User: The target is a DUF3768 domain-containing protein from a Hyphomicrobiales bacterium.

Target sequence: MEQLNYKIAQLNDECRQSGGRIGRLMLTEGFKVTFPIVDIAEINELVATYNDFNEENDPHSEHDMGFFDYQNYKIIWRIDYYDIDLNYRSEDPSNSQITTRVLTIMLASNY

Starting minibinder: MKEILKEISPDPEDQKEILELFYENLAKYLSDPNKAGAFRLSSGKEQVVPEFLLKRMREEAKKQ

Co-folded model of the target and the binder:
């Protein structure tokens, strides 16, 4: 069971580290209008290099979401799993051939 | 509902079209939690709605 979550975590890390280029990136409007472009670029890099996973904040070891402070805001990122056509959620997130990952970055206040 | 749509897109025409597509398919969105929030607009743009916002859209529709 841990080995299945390990594969999911590997794929999630690849998506996140690519900034959603492996998959798709969604920045919510509240996030986009809050920051200048320079800060958005820095926050995207902080998401890509995020590694603060532990048993308390990631109990299933999926690496599918996280949060961190930036200035006076709390930033949330998360990955959702869809089929290739984006019609339904993925039937098997461990199978990259049938899954589109969507990385969403948002403000905690909008969550 | 208007607040949710504003988080998805800054364009009022896109917001209106997303809402229309959502209600055209309302039975499926309410009965199938696995139905994804990807909306193909008349402009050719595909707007993805993240799951947490789609969940809120479902909840708002149930109130009506």
């Amino acid at each position: 069971m841990e080995q299945l979550n390990y594969k999911i975590a590997q794929l999630n890390d690849e998506c996140r580290q690519s900034g959603g280029r492996i998959g798709r990136l969604m920045l919510t409007e509240g996030f986009k209008v809050t920051f200048p472009i320079v800060d958005i670029a820095e926050i995207n890099e902080l998401v890509a290099t995020y590694n603060d996973f532990n048993e308390e904040n990631d109990p299933h070891s999926e690496h599918d979401m996280g949060f961190f402070d930036y200035q006076n805001y709390k930033i949330i990122w998360r990955i959702d799993y869809y089929d290739i056509d984006l019609n339904y959620r993925s039937e098997d997130p461990s199978n990259s051939q049938i899954t589109t990952r969507v990385l969403t970055i948002m403000l905690a206040s909008n969550y | 509902m208007k607040e949710i749509l504003k988080e998805i897109s800054p364009d009022p025409e896109d917001q209106k079209e997303i809402l229309e597509l959502f209600y055209e398919n309302l039975a499926k969105y309410l009965s199938d939690p696995n139905k994804a929030g990807a909306f193909r607009l008349s402009s050719g743009k595909e707007q993805v709605v993240p799951e947490f916002l789609l969940k809120r859209m479902r909840e708002e529709a149930k109130k009506q």

Model: All structures and binding outcomes here are predictions, with no experiment behind them.

User: What does Glu7→Ala/Phe52→Asn do to the binder?

Model: Predicted binding is weaker. Glu7 packs against target Thr28 and Asn110 and hydrogen-bonds to Thr28 and Gly30, whereas Ala7 keeps only the backbone bond to target Glu29. Phe52 rests on target Thr28, Met106 and Tyr111, but Asn52 reaches just Tyr111. Either loss could matter.

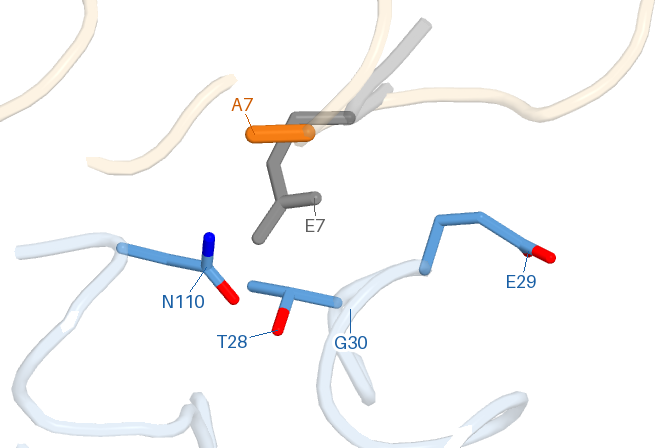
Glu7→Ala near target Thr28, Glu29 and Asn110, with the old side chain gray, the new one orange and target residues blue. Each close-up shows one of several predicted models, with close polar atoms joined by dashes; only those that persist from model to model count as bonds in the text.

User: And Glu7→Gln/Lys35→Gln?

Model: This variant scores below the parent sequence. Both mutations remove a charge, and the original loop residue Lys35 lies against target Tyr88 and bonds to the backbone of Asn87. The variant cannot be placed reliably, so its contacts are unknown.

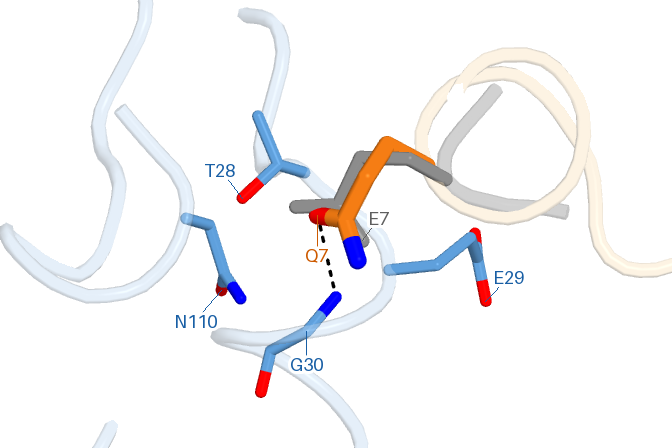
Glu7→Gln beside target Thr28, Gly30 and Asn110.

User: What about Pro33→Ile/Lys35→Glu?

Model: Predicted affinity is much lower, and no dependable binding arrangement emerges. Pro33 only grazes target Arg89, but it may stiffen the binder's loop. Losing that stiffness or reversing the charge at position 35 could be responsible.

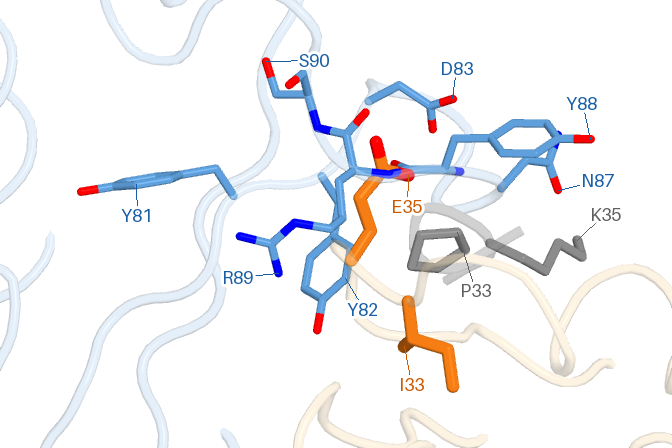
Pro33→Ile/Lys35→Glu overlaid on the parent pose, near target Asn87, Tyr88 and Arg89.

User: How does Val48→Glu/Phe52→Tyr fare?

Model: The modelled interaction gets much weaker, leaving the binder's position uncertain. Val48, on the second strand, sits near target Met26, Leu86 and Val102, greasy surroundings that probably suit a carboxylate poorly. Tyr52 also adds a hydroxyl to a ring already packed against the target.

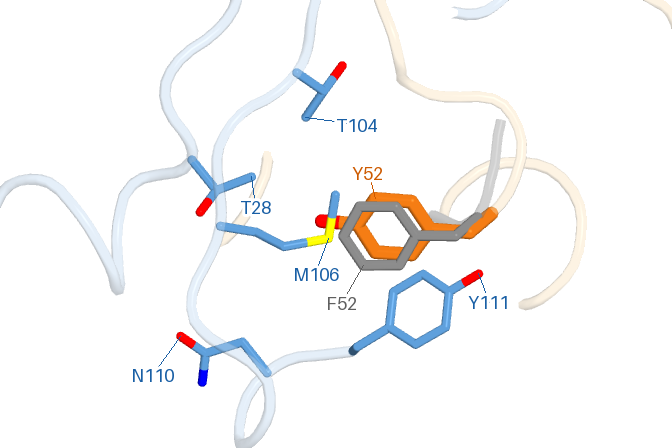
Phe52→Tyr overlaid on the parent pose, near target Thr28, Met106 and Tyr111.

User: What happens with Glu46→Val/Glu51→Asp?

Model: It scores about level with the parent sequence, which stays. Val46 trades a salt bridge with target Arg24 for a backbone hydrogen bond. Asp51 keeps the bond to target Tyr82 and the salt bridge to Arg89, which may explain the tolerance, although it sits near the like charge of target Asp80.

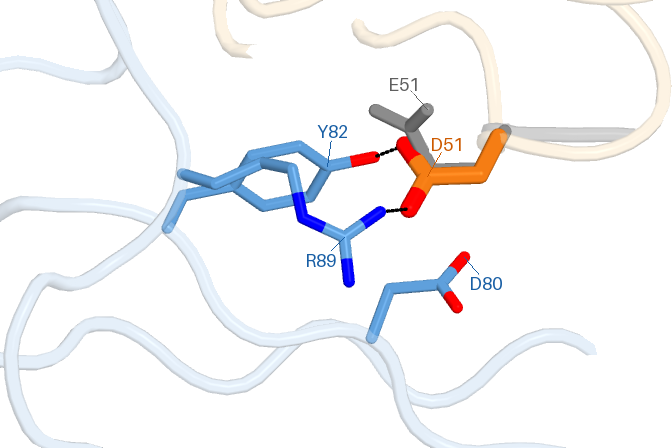
Glu51→Asp among target Asp80, Tyr82 and Arg89.

User: And Glu7→Tyr/Lys35→Tyr?

Model: Predicted binding is far weaker, with no trustworthy pose. A bulky ring plausibly cannot reproduce Glu7's hydrogen bonds to target Thr28 and Gly30, though the mutations are not separated here.

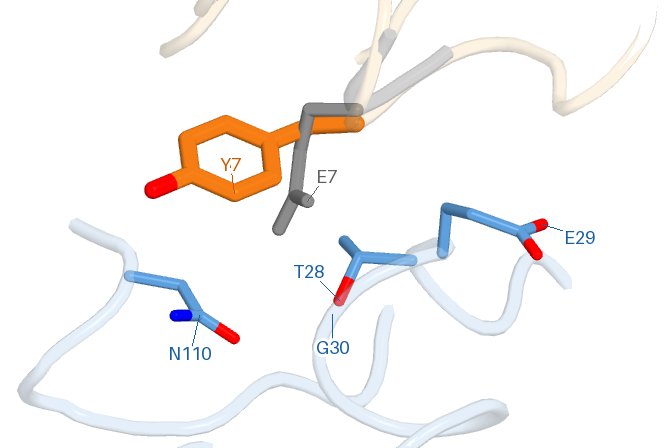
Glu7→Tyr beside target Thr28, Glu29 and Gly30.

User: What comes of Ala27→Pro/Phe52→His?

Model: Predicted binding is stronger, and this becomes the parent sequence. His52 preserves ring packing against target Met106 and Tyr111 while giving up Thr28. Position 27, in the second helix, has no lasting target contact before or after. These contacts do not explain the gain, and neither mutation can be credited alone.

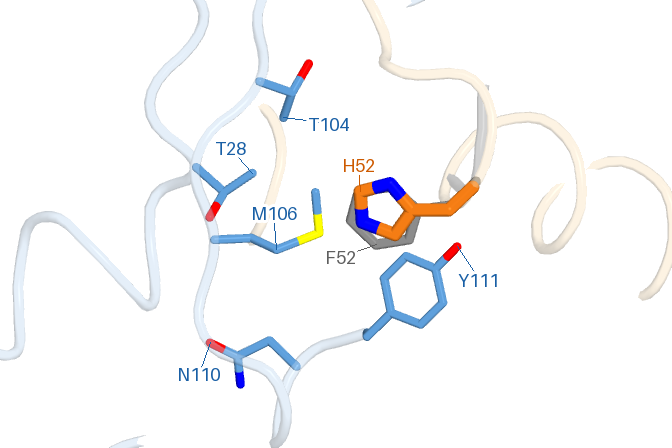
Phe52→His near target Thr28, Met106 and Tyr111.

User: From there, what does Glu7→Gln/Arg56→Met do?

Model: The variant scores far below the parent sequence, and its placement is unreliable. Met56 lacks the donor group that lets Arg56 bond to the backbone of target Asn110. Neutral Gln7 may also be a poorer partner than a carboxylate for the backbone NH of target Gly30.

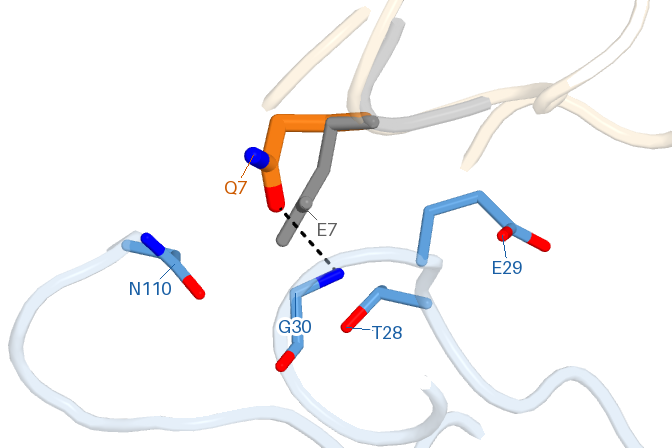
Glu7→Gln near target Thr28, Gly30 and Asn110.

User: How about Lys35→Tyr/Ala36→Tyr?

Model: Predicted affinity is essentially unchanged, so neither mutation is kept. Tyr35 leans on target Tyr88 as lysine does. Tyr36 retains the backbone bond to target Asn87 and packs against Tyr82, Tyr88 and now Arg89. Elsewhere, binder Glu51 loses target Tyr82 but gains a salt bridge to Arg78, so gains and losses may cancel.

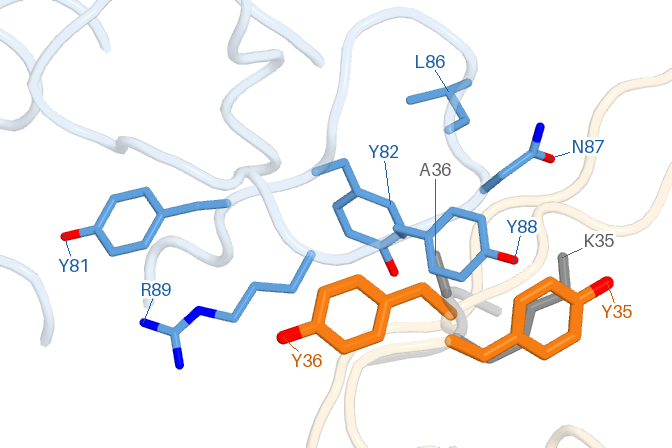
Lys35→Tyr/Ala36→Tyr against target Tyr82, Asn87, Tyr88 and Arg89.

User: And Lys35→Ala/Glu51→Asp?

Model: The modelled interaction gets far weaker. Ala35 hardly reaches target Tyr88, while Asp51 makes the same contacts as in the earlier, neutral variant. That points to lost packing at position 35, though the parent sequence and accompanying mutation differ between those cases.

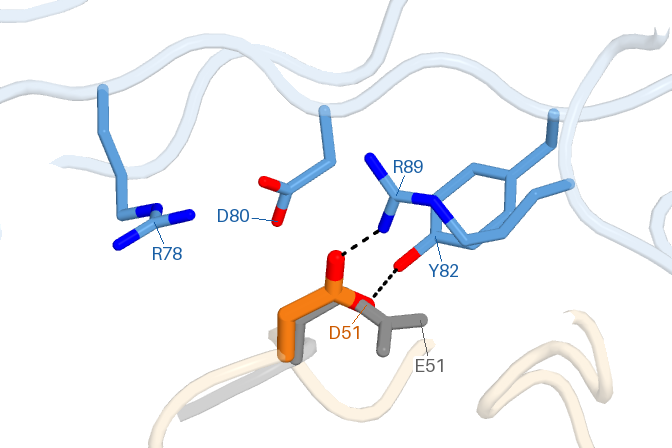
Glu51→Asp near target Arg78, Asp80, Tyr82 and Arg89.

User: What does Ala38→Ile/His52→Lys give?

Model: Much lower predicted affinity. On the first strand, Ile38 extends its packing from target Leu86 to Met26 and Tyr82, while Lys52 loses target Met106 and only brushes Tyr111. The binder shifts, pulling its Glu7 off target Thr28 and Glu29. Extra bulk at 38 may act as a wedge, or the missing ring may loosen the fit.

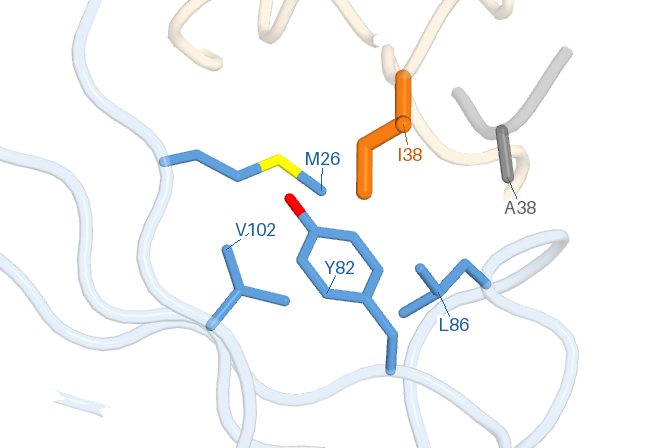
Ala38→Ile among target Met26, Tyr82 and Leu86.

User: What about Glu7→Asp/Arg56→Thr?

Model: Predicted binding holds about steady, and the parent sequence stays. Asp7 gives up target Thr28 and Asn110 but bonds to the backbone of Glu29 and Gly30, suggesting that a carboxylate there matters more than its reach. Thr56 loses the bond to target Asn110, which appears dispensable in this combination.

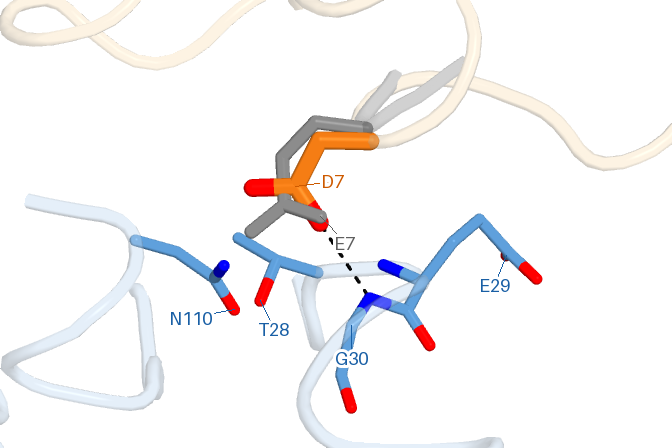
Glu7→Asp beside target Thr28, Glu29 and Gly30.

User: And Glu24→Lys/Leu54→Ile?

Model: Predicted affinity is much higher, and both mutations carry forward. Neither helical position contacts the target consistently, before or after. Elsewhere, binder Ala36 and Ala38 gain backbone bonds to target Tyr88 and Leu86 respectively, and binder Arg40 bonds to target Asn87. Ala36 loses some packing, and Glu51 loses its side-chain bond to target Tyr82. The benefit is presumably indirect, perhaps through how the binder's helices support its strands.

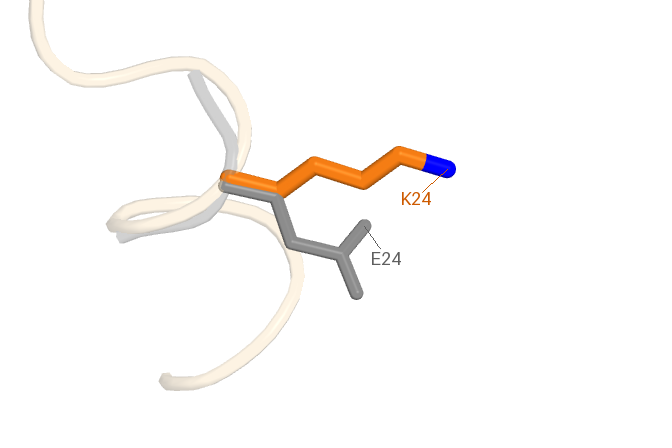
Glu24→Lys, with no target residue close enough to draw.

User: How does Arg40→Ile/Glu51→Phe compare?

Model: It scores below the new parent sequence. Ile40 drops the hydrogen bonds to target Asp85 and Asn87. Phe51 packs against target Asp80, Tyr81, Tyr82 and Arg89 but cannot form the salt bridge. The recently gained backbone bonds also disappear, so added packing seems not to repay the polar losses.

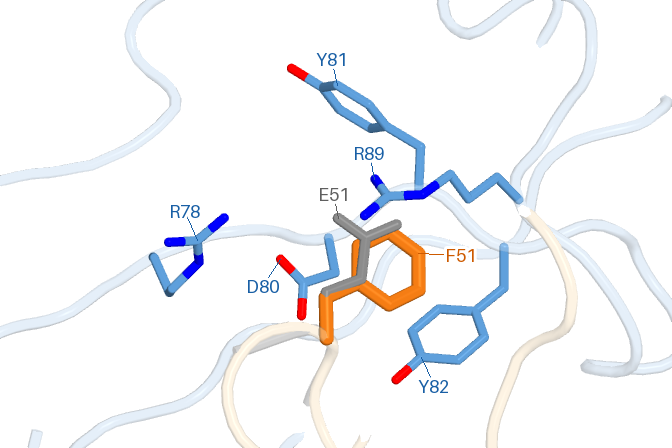
Glu51→Phe among target Asp80, Tyr81, Tyr82 and Arg89.

User: What happens with Pro10→Lys/Lys28→Trp?

Model: Predicted binding is much weaker, and the complex is too uncertain to read. Pro10 normally rests against target Glu29, while Lys28 only skims target Tyr88. A looser loop or a crowding indole could be to blame.

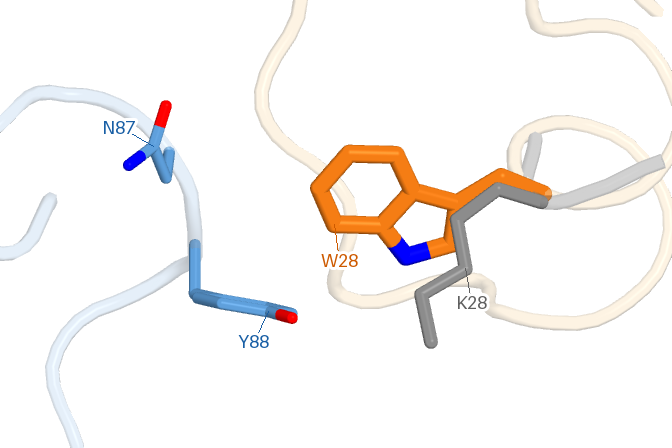
Lys28→Trp near target Asn87 and Tyr88.

User: And Ile8→Arg/Val48→Tyr?

Model: This scores far below the parent sequence, without a credible pose. Ile8 lightly touches target Met26 and Glu29, and Val48 packs against target Val102. Arginine may disturb the first helix's packing, and tyrosine may be too large for valine's space.

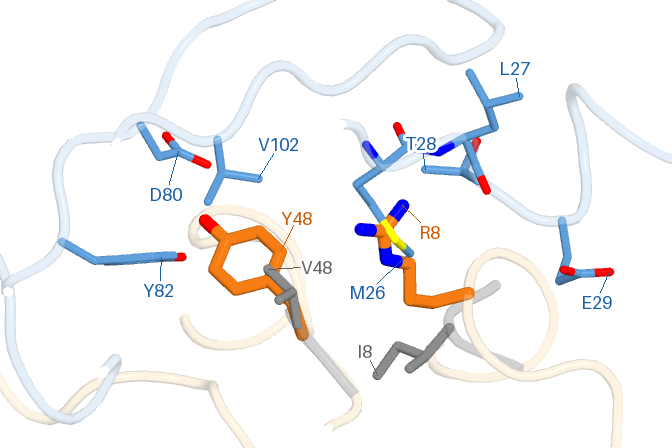
Ile8→Arg/Val48→Tyr overlaid on the parent pose, near target Met26, Glu29 and Val102.

User: What about Lys6→Tyr/Glu51→Tyr?

Model: The modelled interaction gets much weaker, and the new contacts cannot be trusted. Lys6 scarcely meets target Glu29, whereas replacing Glu51 removes the charge paired with target Arg89. That loss is a plausible cause, though it is not isolated.

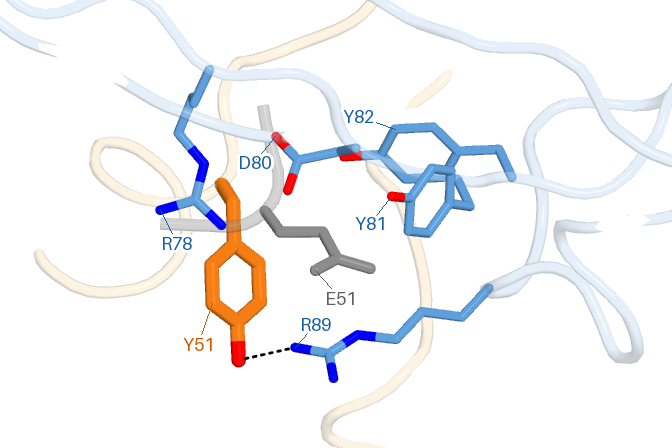
Glu51→Tyr near target Asp80, Tyr82 and Arg89.

User: How does Glu7→Gln/Pro50→Lys fare?

Model: Predicted affinity is far lower, with no settled placement. Pro50 fits against target Met26 and Thr104, where a long, charged lysine seems ill suited. Gln7 again removes the carboxylate, so both mutations may contribute.

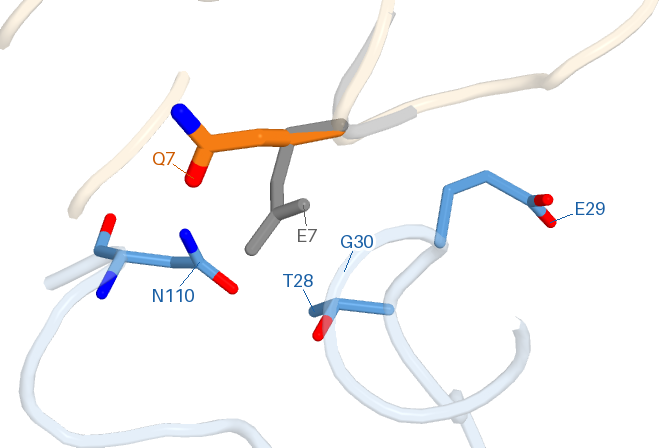
Glu7→Gln overlaid on the parent pose, near target Thr28, Gly30 and Asn110.

User: Which design comes out best, and what does this target want?

Model: The best carries Glu24→Lys/Ala27→Pro/Phe52→His/Leu54→Ile, and its predicted binding is far stronger than the starting design's.

Final sequence: MKEILKEISPDPEDQKEILELFYKNLPKYLSDPNKAGAFRLSSGKEQVVPEHLIKRMREEAKKQ

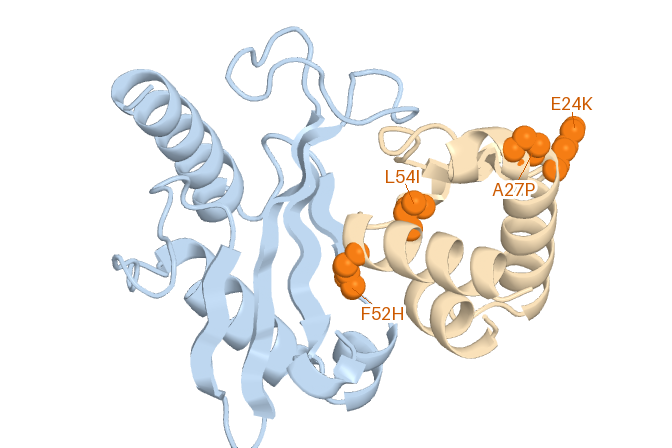
The final complex, with the target pale blue, the binder pale orange and the mutated side chains as orange spheres.

The predictions favor an acidic residue at binder position 7, facing the backbone of target Glu29 and Gly30, and another at 51, paired with target Arg89. They favor histidine or phenylalanine at 52 against target Met106 and Tyr111, and a side chain at 35 long enough to lie on target Tyr88. Binder Ala36 and Ala38 supply backbone bonds along target Leu86 to Tyr88, supported by the binder's Arg40, while compact, nonpolar Val48 and Pro50 cover target Val102, Met26 and Thr104.

They disfavor variants that remove either acid, put charge or bulk at 48, enlarge 38, or replace the loop prolines. Positions away from the interface also deserve attention, since the largest predicted gain comes from there. Because the mutations come in pairs, each single-position preference remains an inference.